# Shaping a minibinder for a Limosilactobacillus hydrolase

The surface the binder comes to cover is a patch of helices and adjoining loops on an alpha/beta hydrolase from Limosilactobacillus. The target sequence may represent a single domain of that protein. The binder has 70 residues and forms two helices joined by a loop.

Target sequence: MEKQITIKRDGLFLHSLIDIPDQDKFDLVILMHGFAADLGYTKNQILYDLTPALRQNGFGTLRFDFNGHGKSEGSLSEMTILNELADANAVLDFARQLKGVRNIYLLGHSQGSVIASLIAAYYPEVIAKLVLMSPAATLIDDARLGICQGSVYDPHHIPNTITVNQKTIGGFYFRIAQLLPLYELAKHYEGPVCLIHGTDDIIVNPSASLRYNDVYKNSILKLIPNCDHSYSNNVIRKQAINIVCDFLAN

Starting binder sequence: SERRRRERRYMLKKLRILKEVLRKWLDKVKESDDIDDEDKADIIEDILKLIEHVEKQEKEVEKEMKEEEK

The predicted pose of the binder on its target:
Amino acid sequence: MEKQITIKRDGLFLHSLIDIPDQDKFDLVILMHGFAADLGYTKNQILYDLTPALRQNGFGTLRFDFNGHGKSEGSLSEMTILNELADANAVLDFARQLKGVRNIYLLGHSQGSVIASLIAAYYPEVIAKLVLMSPAATLIDDARLGICQGSVYDPHHIPNTITVNQKTIGGFYFRIAQLLPLYELAKHYEGPVCLIHGTDDIIVNPSASLRYNDVYKNSILKLIPNCDHSYSNNVIRKQAINIVCDFLAN
Amino acid sequence: SERRRRERRYMLKKLRILKEVLRKWLDKVKESDDIDDEDKADIIEDILKLIEHVEKQEKEVEKEMKEEEK
């Protein structure tokens, strides 16, 4: 049964939902959402629909809102890859202290996949498997080009704030993203990785998943035809969820 | 056992390489002409926190290796 909790990071509270099976020992999946999104509060959102499927396969689930997102504290205008790593690290520390947890798996969607890949590289002996759904690794190239989801700015003179889809994003986000050595860091994770990406994703080009697959020592890549960035089609979303459950169970 | 010692030595090697990548990232931030000095200080502090986490894990592995050598 799903329970609301808060996880503290440097005086900032992260709103979280945890679901622990009625067993002495269980495996736990931590789910991480993307840029300007949330932990999944509504049916048909990929992280929302993943939790009952994972629960039916005997997994515990823990998902949270990153700082400045959903019901967590902070401001989206102050969010960066680095402080999202701090958020995810605090959530992992909480998960490692839970009674009965055996294996810990990470699952990310979009920017959450970038964060999950970096956390797994820091904790390779702790993270037993990694799932990256539509990983937004193109955020680095976009920051170097001065674009973000249709908004344009001068990448050599990044303003203090940039409006993206009517939301205020801090220039710090883009300054950090330009220099992120993502693949050099991420490749240090050598455990099993499942990469899932829709062929029709117009937000994040599937080449991001191809690049991850090229650098990982132990990965599989599942390209889903006619699938968009958010897995919005009901049948296709169920297909993606089945891929995740099969990978984690075996 | 000998297999466990090899695994811990490999883990230390990986942690030290990861720390080197993070330090190179720090250097790129320090050398950037596109980031003002106040922003550099904030970004550098955040990267140093990541290095601290890696250093903590490194020390834990070293401690475990010393205890097995008794």

Every structure and outcome here is a computer prediction, with no laboratory measurement behind it. Each trial makes one mutation in the parent sequence, meaning the best binder so far, and compares the result with that parent. At the outset, the binder cannot be placed on the target with confidence.

## Trial 1: Leu18Asn

Q: After Leu18Asn in the binder's first helix, does predicted binding go down?

A: Yes, it goes down. Neither version has a reliable placement, so contacts cannot explain the drop, although asparagine is generally less suited to a helix than leucine. Leu18 stays.

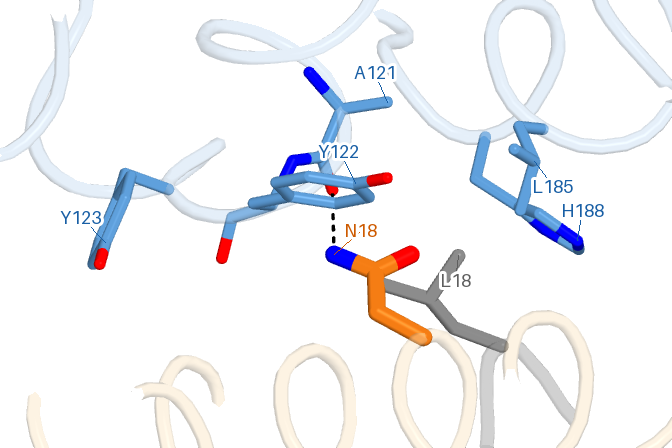
Leu18Asn is shown with target Ala121, Tyr122, Tyr123, Leu185 and His188, with the old side chain gray, the new one orange and target residues blue, as in all close-ups. Here and below, any dashes link polar atoms that lie close in one sampled model; the text follows the consensus of the predictions, so the two can differ.

## Trial 2: Asp39Glu

Q: How does Asp39Glu, in the second helix, change predicted binding?

A: It boosts it. The binder now settles into a credible position, where Glu39 lies against target Phe172 and Arg175 and forms a salt bridge with the arginine. Glutamate has the same charge as aspartate but is one carbon longer, which may let it reach that partner. Glu39 joins the parent sequence.

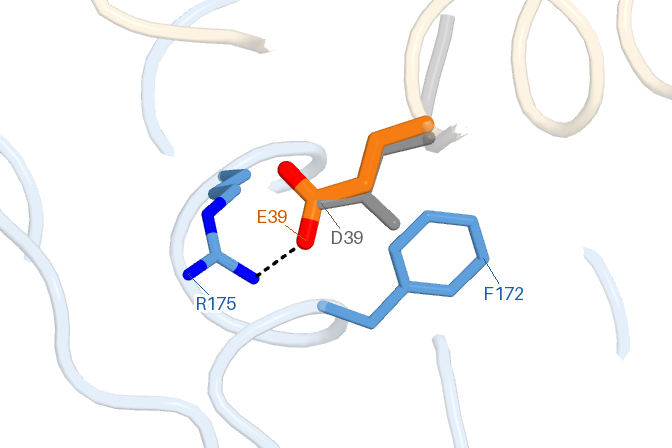
Asp39Glu is shown with target Phe172 and Arg175.

## Trial 3: Trp25Met

Q: With Trp25Met in the first helix, would the binder be expected to hold the target more firmly?

A: No, less firmly. Trp25 nestles among target Leu82, Leu179, Leu180, Pro181 and Leu185 and hydrogen-bonds to the backbone of Leu179. With methionine, the binder's position becomes uncertain. A slim, flexible side chain probably cannot replace the broad ring, and it has no NH to donate that bond. Trp25 is kept.

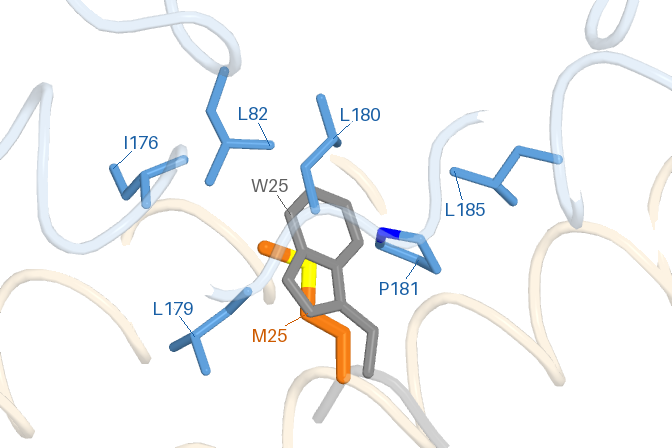
Trp25Met is shown with target Leu82, Ile176, Leu179, Leu180, Pro181 and Leu185.

## Trial 4: Lys28Ile

Q: Does Lys28Ile, in the first helix, lower predicted binding?

A: Yes, it does. Lys28 only grazes target Leu179, yet the isoleucine version has no dependable placement. So faint a contact does not explain the loss. Lys28 remains.

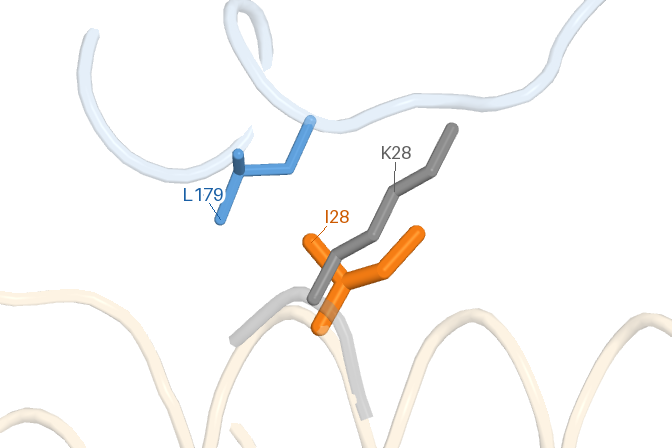
Lys28Ile is shown with target Leu179.

## Trial 5: Asp34Tyr

Q: What does Asp34Tyr, in the binder's loop, do to predicted binding?

A: It erodes it severely. Asp34 just brushes target His156 and Arg175, and with tyrosine the model is no longer sure where the binder sits. The small acid may support the loop's shape or suit the nearby positive charge, but the contacts do not settle this. Asp34 stays.

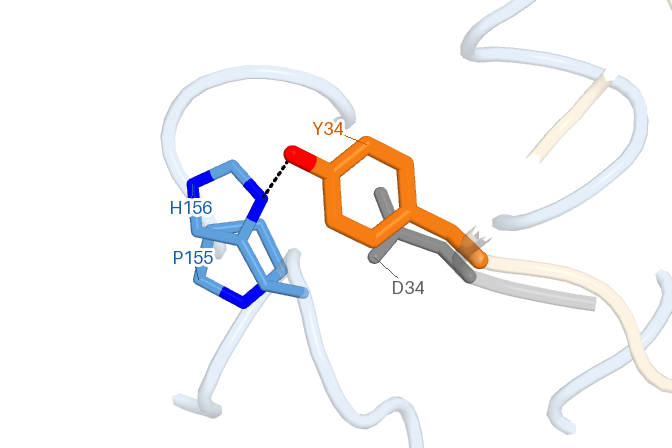
Asp34Tyr is shown with target Pro155 and His156.

## Trial 6: His53Ile

Q: Would His53Ile, in the second helix, give a firmer predicted hold?

A: Yes, much firmer. His53 rests against target Tyr123 and hydrogen-bonds to it. Ile53 gives up the bond but touches both Tyr123 and target Asn89. Elsewhere, binder Lys14 meets target His188, binder Leu50 meets target Leu85 and binder Gln57 meets target Tyr123, while binder Ile43 leaves target Phe172. A nonpolar side chain seems to seat this end of the helix better, outweighing the lost hydrogen bond. Ile53 is carried forward.

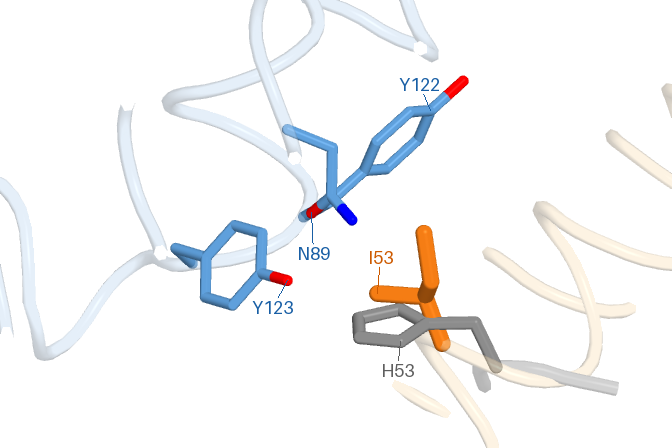
His53Ile is shown with target Asn89, Tyr122 and Tyr123.

## Trial 7: Leu15Tyr

Q: After Leu15Tyr in the first helix, does modelled binding fall?

A: No, it rises. Leu15 makes no consistent contact with the target, whereas Tyr15 lies against Pro124 in a target loop. Aromatic rings often pair well with proline, and the longer side chain probably closes a gap. Tyr15 enters the parent sequence.

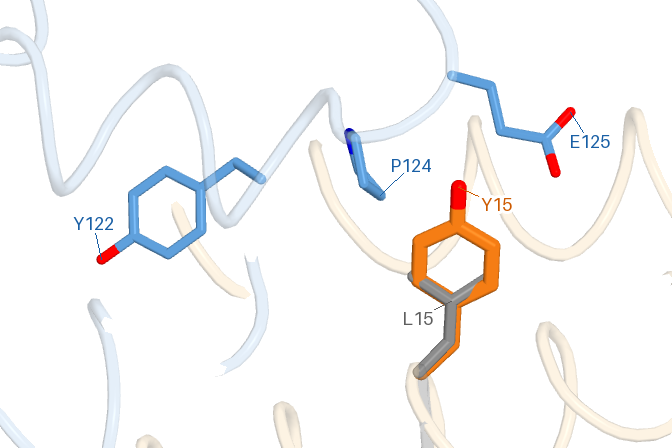
Leu15Tyr is shown with target Tyr122, Pro124 and Glu125.

## Trial 8: Glu39Val

Q: How does Glu39Val, in the second helix, affect predicted binding?

A: It weakens it sharply. Val39 still touches target Phe172 but cannot form the salt bridge with target Arg175. Binder Tyr15 also leaves target Pro124. New contacts of binder Val29, Asp34 and Leu50 with target Leu179, His156 and Leu82, respectively, do not compensate. Since aspartate also fares worse than glutamate here, the position appears to need both reach and negative charge. Glu39 is retained.

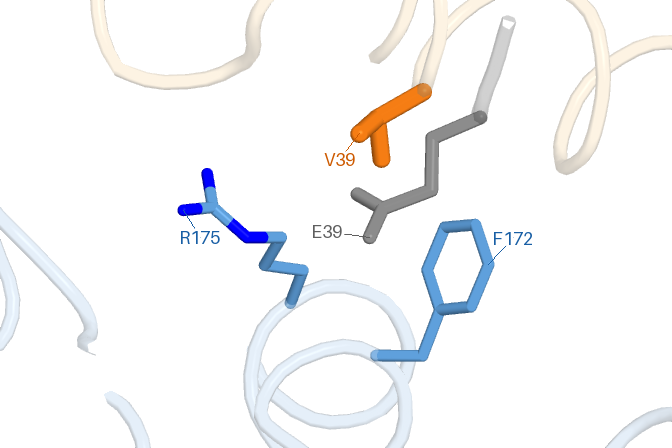
Glu39Val is shown with target Phe172 and Arg175.

## Trial 9: Asp46Val

Q: With Asp46Val in the second helix, is the binder expected to grip more tightly?

A: No, far less tightly. Asp46 sits against target Leu82, and with valine the binder can no longer be positioned reliably. A nonpolar residue might seem a natural partner for leucine, so this contact does not account for the result. Asp46 stays.

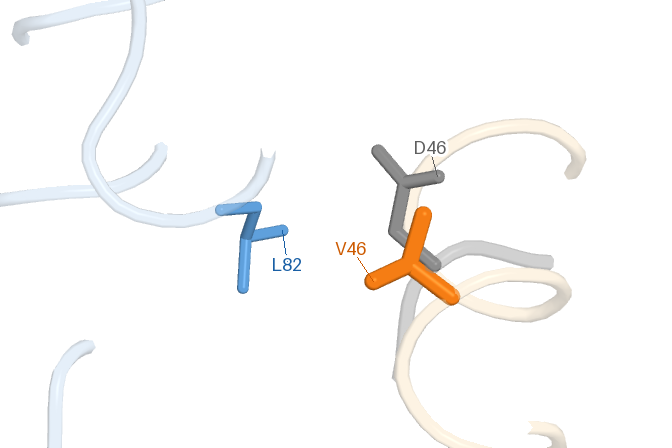
Asp46Val is shown with target Leu82.

## Trial 10: Met11Arg

Q: Does predicted binding go down after Met11Arg in the first helix?

A: No, it goes up. Met11 touches target Pro124 and Glu125. Arg11 lets go of the proline but stays against Glu125 and forms a salt bridge with it. One helical turn away, binder Tyr15 now also touches Glu125 and hydrogen-bonds to it. The gain plausibly comes from giving this target acid both a positive partner and a hydrogen-bond donor. Arg11 is carried forward.

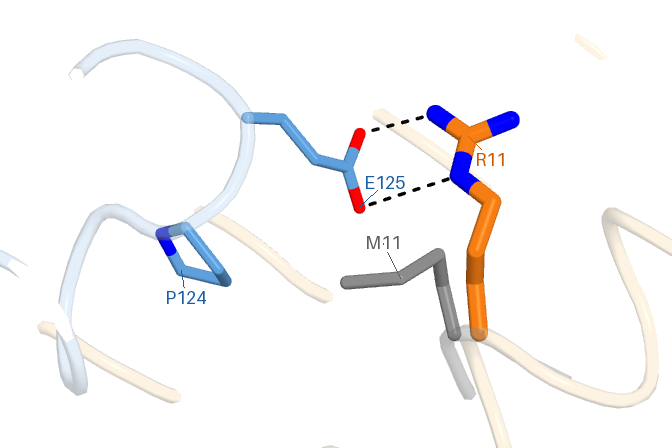
Met11Arg is shown with target Pro124 and Glu125.

## Trial 11: Ile35Asp

Q: What effect does Ile35Asp, in the loop, have on computed binding?

A: It cuts it heavily. Ile35 leans on target Arg175, whereas Asp35 finds no lasting contact despite its opposite charge. Binder Tyr15 no longer rests against target Glu125, and a new hydrogen bond from binder Gln57 to the backbone of target Tyr122 does not make up the difference. Position 35 seems to use the arginine as a surface for nonpolar contact. The parent keeps Ile35.

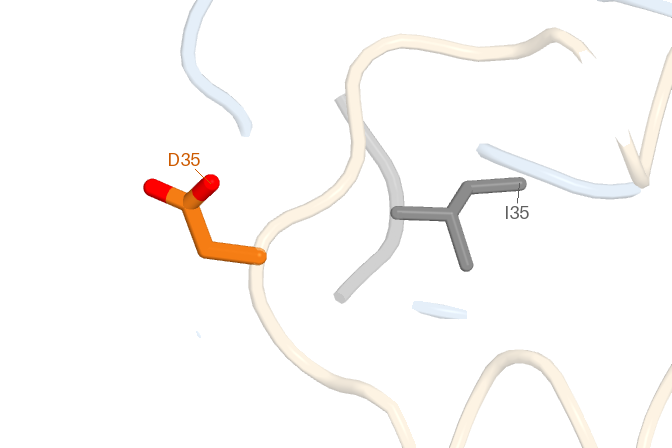
Ile35Asp is shown with the old binder laid onto the new pose, and no target residue is close enough to be drawn.

## Trial 12: Ile47Tyr

Q: Would Ile47Tyr, in the second helix, make the modelled hold firmer?

A: No, much looser. Ile47 is only marginally in contact with target Leu82. Tyr47 presses against it, and binder Lys14 gains a hydrogen bond to the backbone of target His188. However, binder Ile43 loses Leu82, and binder Tyr15 loses both its hydrogen bond and its close fit with target Glu125. The bulky ring may shift the binder at the expense of better contacts. Ile47 remains.

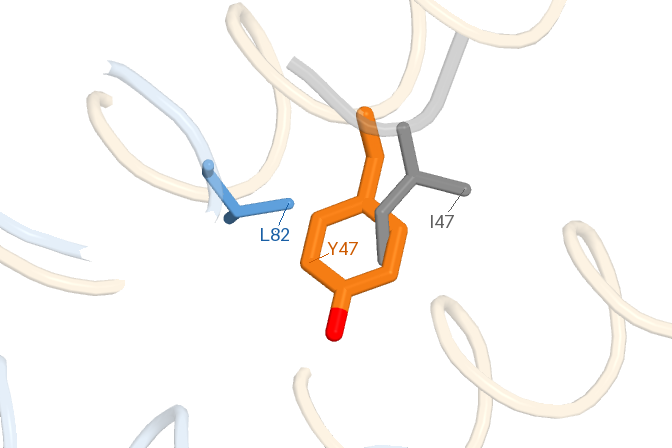
Ile47Tyr is shown with target Leu82.

## Trial 13: Lys14His

Q: After Lys14His in the first helix, does predicted binding drop?

A: Yes, steeply. Lys14 forms a salt bridge with target Glu190. His14 instead hydrogen-bonds to the backbone of target Ala121 and touches target Pro124 and His188. Meanwhile, binder Tyr15, Leu22 and Ile43 no longer lie against target Glu125, Tyr122 and Leu82, respectively. Histidine is shorter and mostly uncharged at neutral pH, which likely makes it a poor partner for Glu190. Lys14 stays.

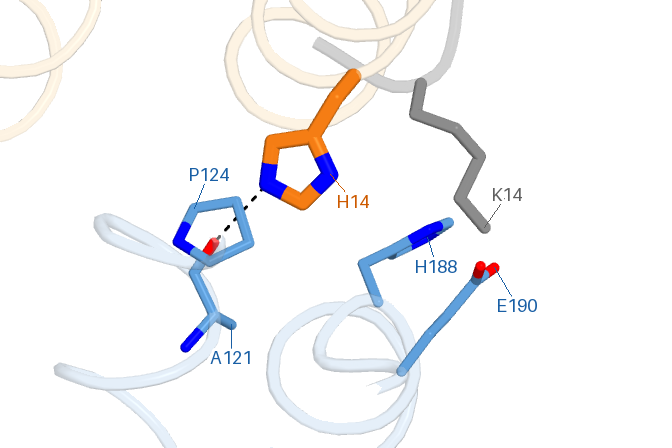
Lys14His is shown with target Ala121, Pro124, His188 and Glu190.

## Trial 14: Lys14Arg

Q: How does Lys14Arg, at the same position, change predicted binding?

A: It leaves it about as it is. Arg14 preserves the salt bridge with target Glu190 and adds close contact with that residue and target His188. Taken with the histidine result, this suggests that a long, positive side chain is what matters and that the extra contact adds little. The parent sequence keeps Lys14.

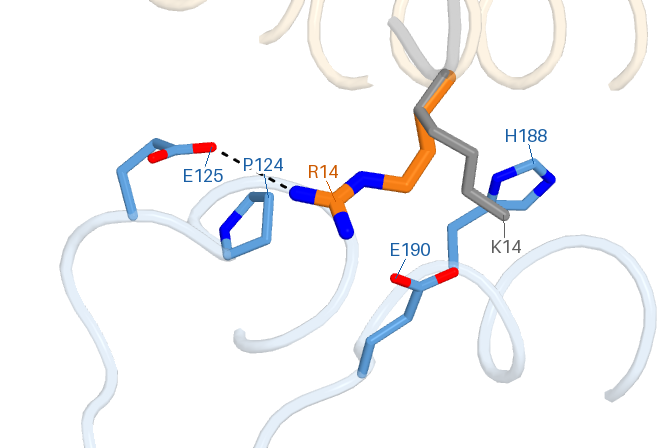
Lys14Arg is shown with target Pro124, Glu125, His188 and Glu190.

## Trial 15: Leu22Asn

Q: With Leu22Asn in the first helix, would the binder be expected to hold on more firmly?

A: Yes, more firmly. Leu22 touches target Tyr122 and Leu185. Asn22 gives up Leu185 but stays against Tyr122 and hydrogen-bonds to it. Binder Val54 also meets this tyrosine, and binder Gln57 bonds to its backbone, while binder Leu18 and Leu50 lose target Leu185 and Leu85, respectively. The small amide probably satisfies the tyrosine's polar group and lets both helices gather around it. Asn22 joins the parent sequence.

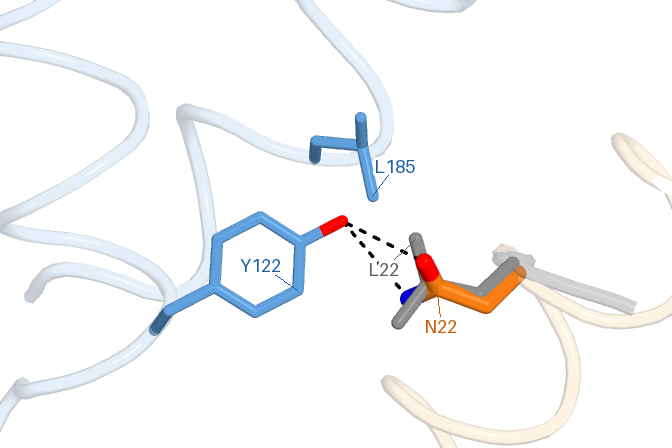
Leu22Asn is shown with target Tyr122 and Leu185.

## Trial 16: Asp36Glu

Q: Does Asp36Glu, in the loop, reduce predicted binding?

A: No, it stays roughly level. Neither acid keeps up a contact with the target, so the extra length apparently has nothing to reach. Asp36 is kept.

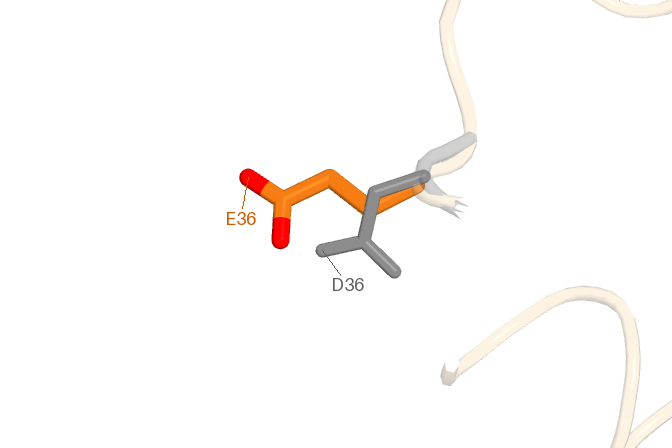
Asp36Glu is shown with no target residue close enough to be drawn.

## Trial 17: Ile35Met

Q: What does Ile35Met, in the loop, do to modelled binding?

A: It changes it very little. Like isoleucine, Met35 rests on target Arg175, and it also reaches target Leu179. Given the large loss with aspartate, nonpolar character seems more important here than exact shape. Ile35 stays.

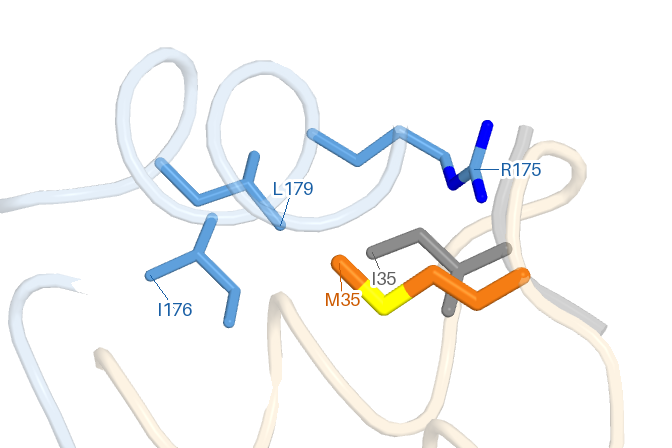
Ile35Met is shown with target Arg175, Ile176 and Leu179.

## Trial 18: Ser32Thr

Q: Would Ser32Thr, in the loop, give a firmer predicted grip?

A: No, it is about as firm as before. Both side chains merely skim target Leu179, and threonine's extra methyl group appears to add nothing useful. Ser32 remains.

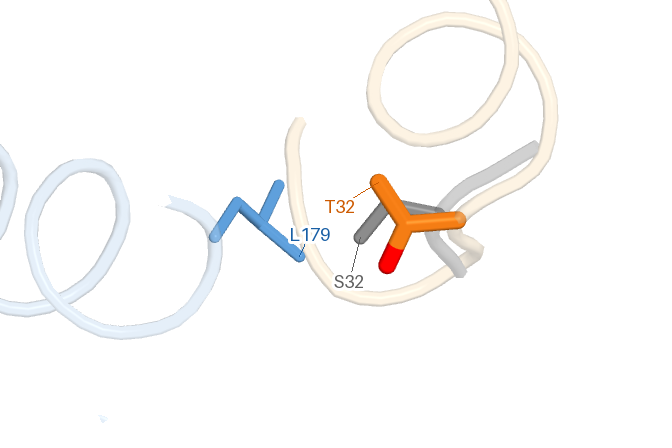
Ser32Thr is shown with target Leu179.

## The resulting design

The best design is the one from trial 15, carrying Met11Arg, Leu15Tyr, Leu22Asn, Asp39Glu and His53Ile. It is predicted to bind far better than the starting sequence, and its interface is modelled with confidence.

Final binder sequence: SERRRRERRYRLKKYRILKEVNRKWLDKVKESDDIDDEEKADIIEDILKLIEIVEKQEKEVEKEMKEEEK

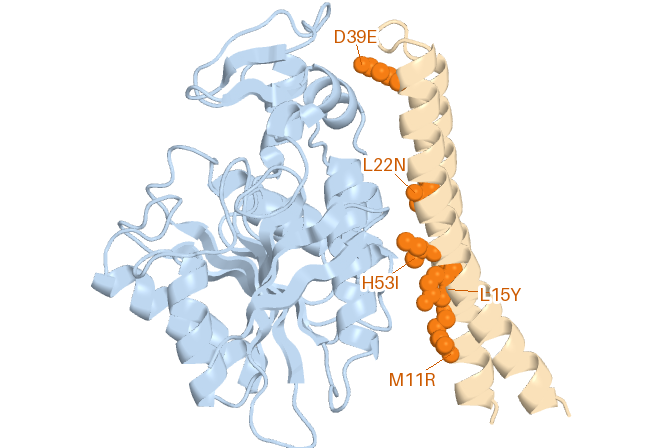
The whole final complex is shown with the target pale blue, the binder pale orange and the side chains that differ from the start as orange spheres.

## What this target wants from a binder

The predictions favor a nonpolar center with well-matched charges around it. Binder Trp25 supplies a broad ring for the patch around target Leu82, Pro181 and Leu185, plus a hydrogen bond to the target backbone. Binder Ile43 and Val21 add nonpolar contact nearby, although neither is varied in these trials.

Around target Tyr122 and Tyr123, the models favor a mixture: nonpolar binder Leu18, Leu50, Ile53 and Val54, with Asn22 and Gln57 providing hydrogen bonds. Binder Tyr15 offers a ring to target Pro124 and a hydroxyl to target Glu125.

The favored charged side chains are long ones. Binder Arg11 pairs with target Glu125, lysine or arginine at binder position 14 pairs with target Glu190, and binder Glu39 pairs with target Arg175. Isoleucine or methionine at binder position 35 suits the flank of that same arginine.

The predictions argue against shortening or neutralizing the charged side chains at binder positions 14 and 39, swapping Trp25 for methionine, putting aspartate at 35, or adding a bulky ring at 34 or 47. They also favor leaving binder Leu18, Lys28 and Asp46 alone, for reasons the contacts do not make clear. Conservative changes at loop positions 32 and 36 are predicted to make little difference.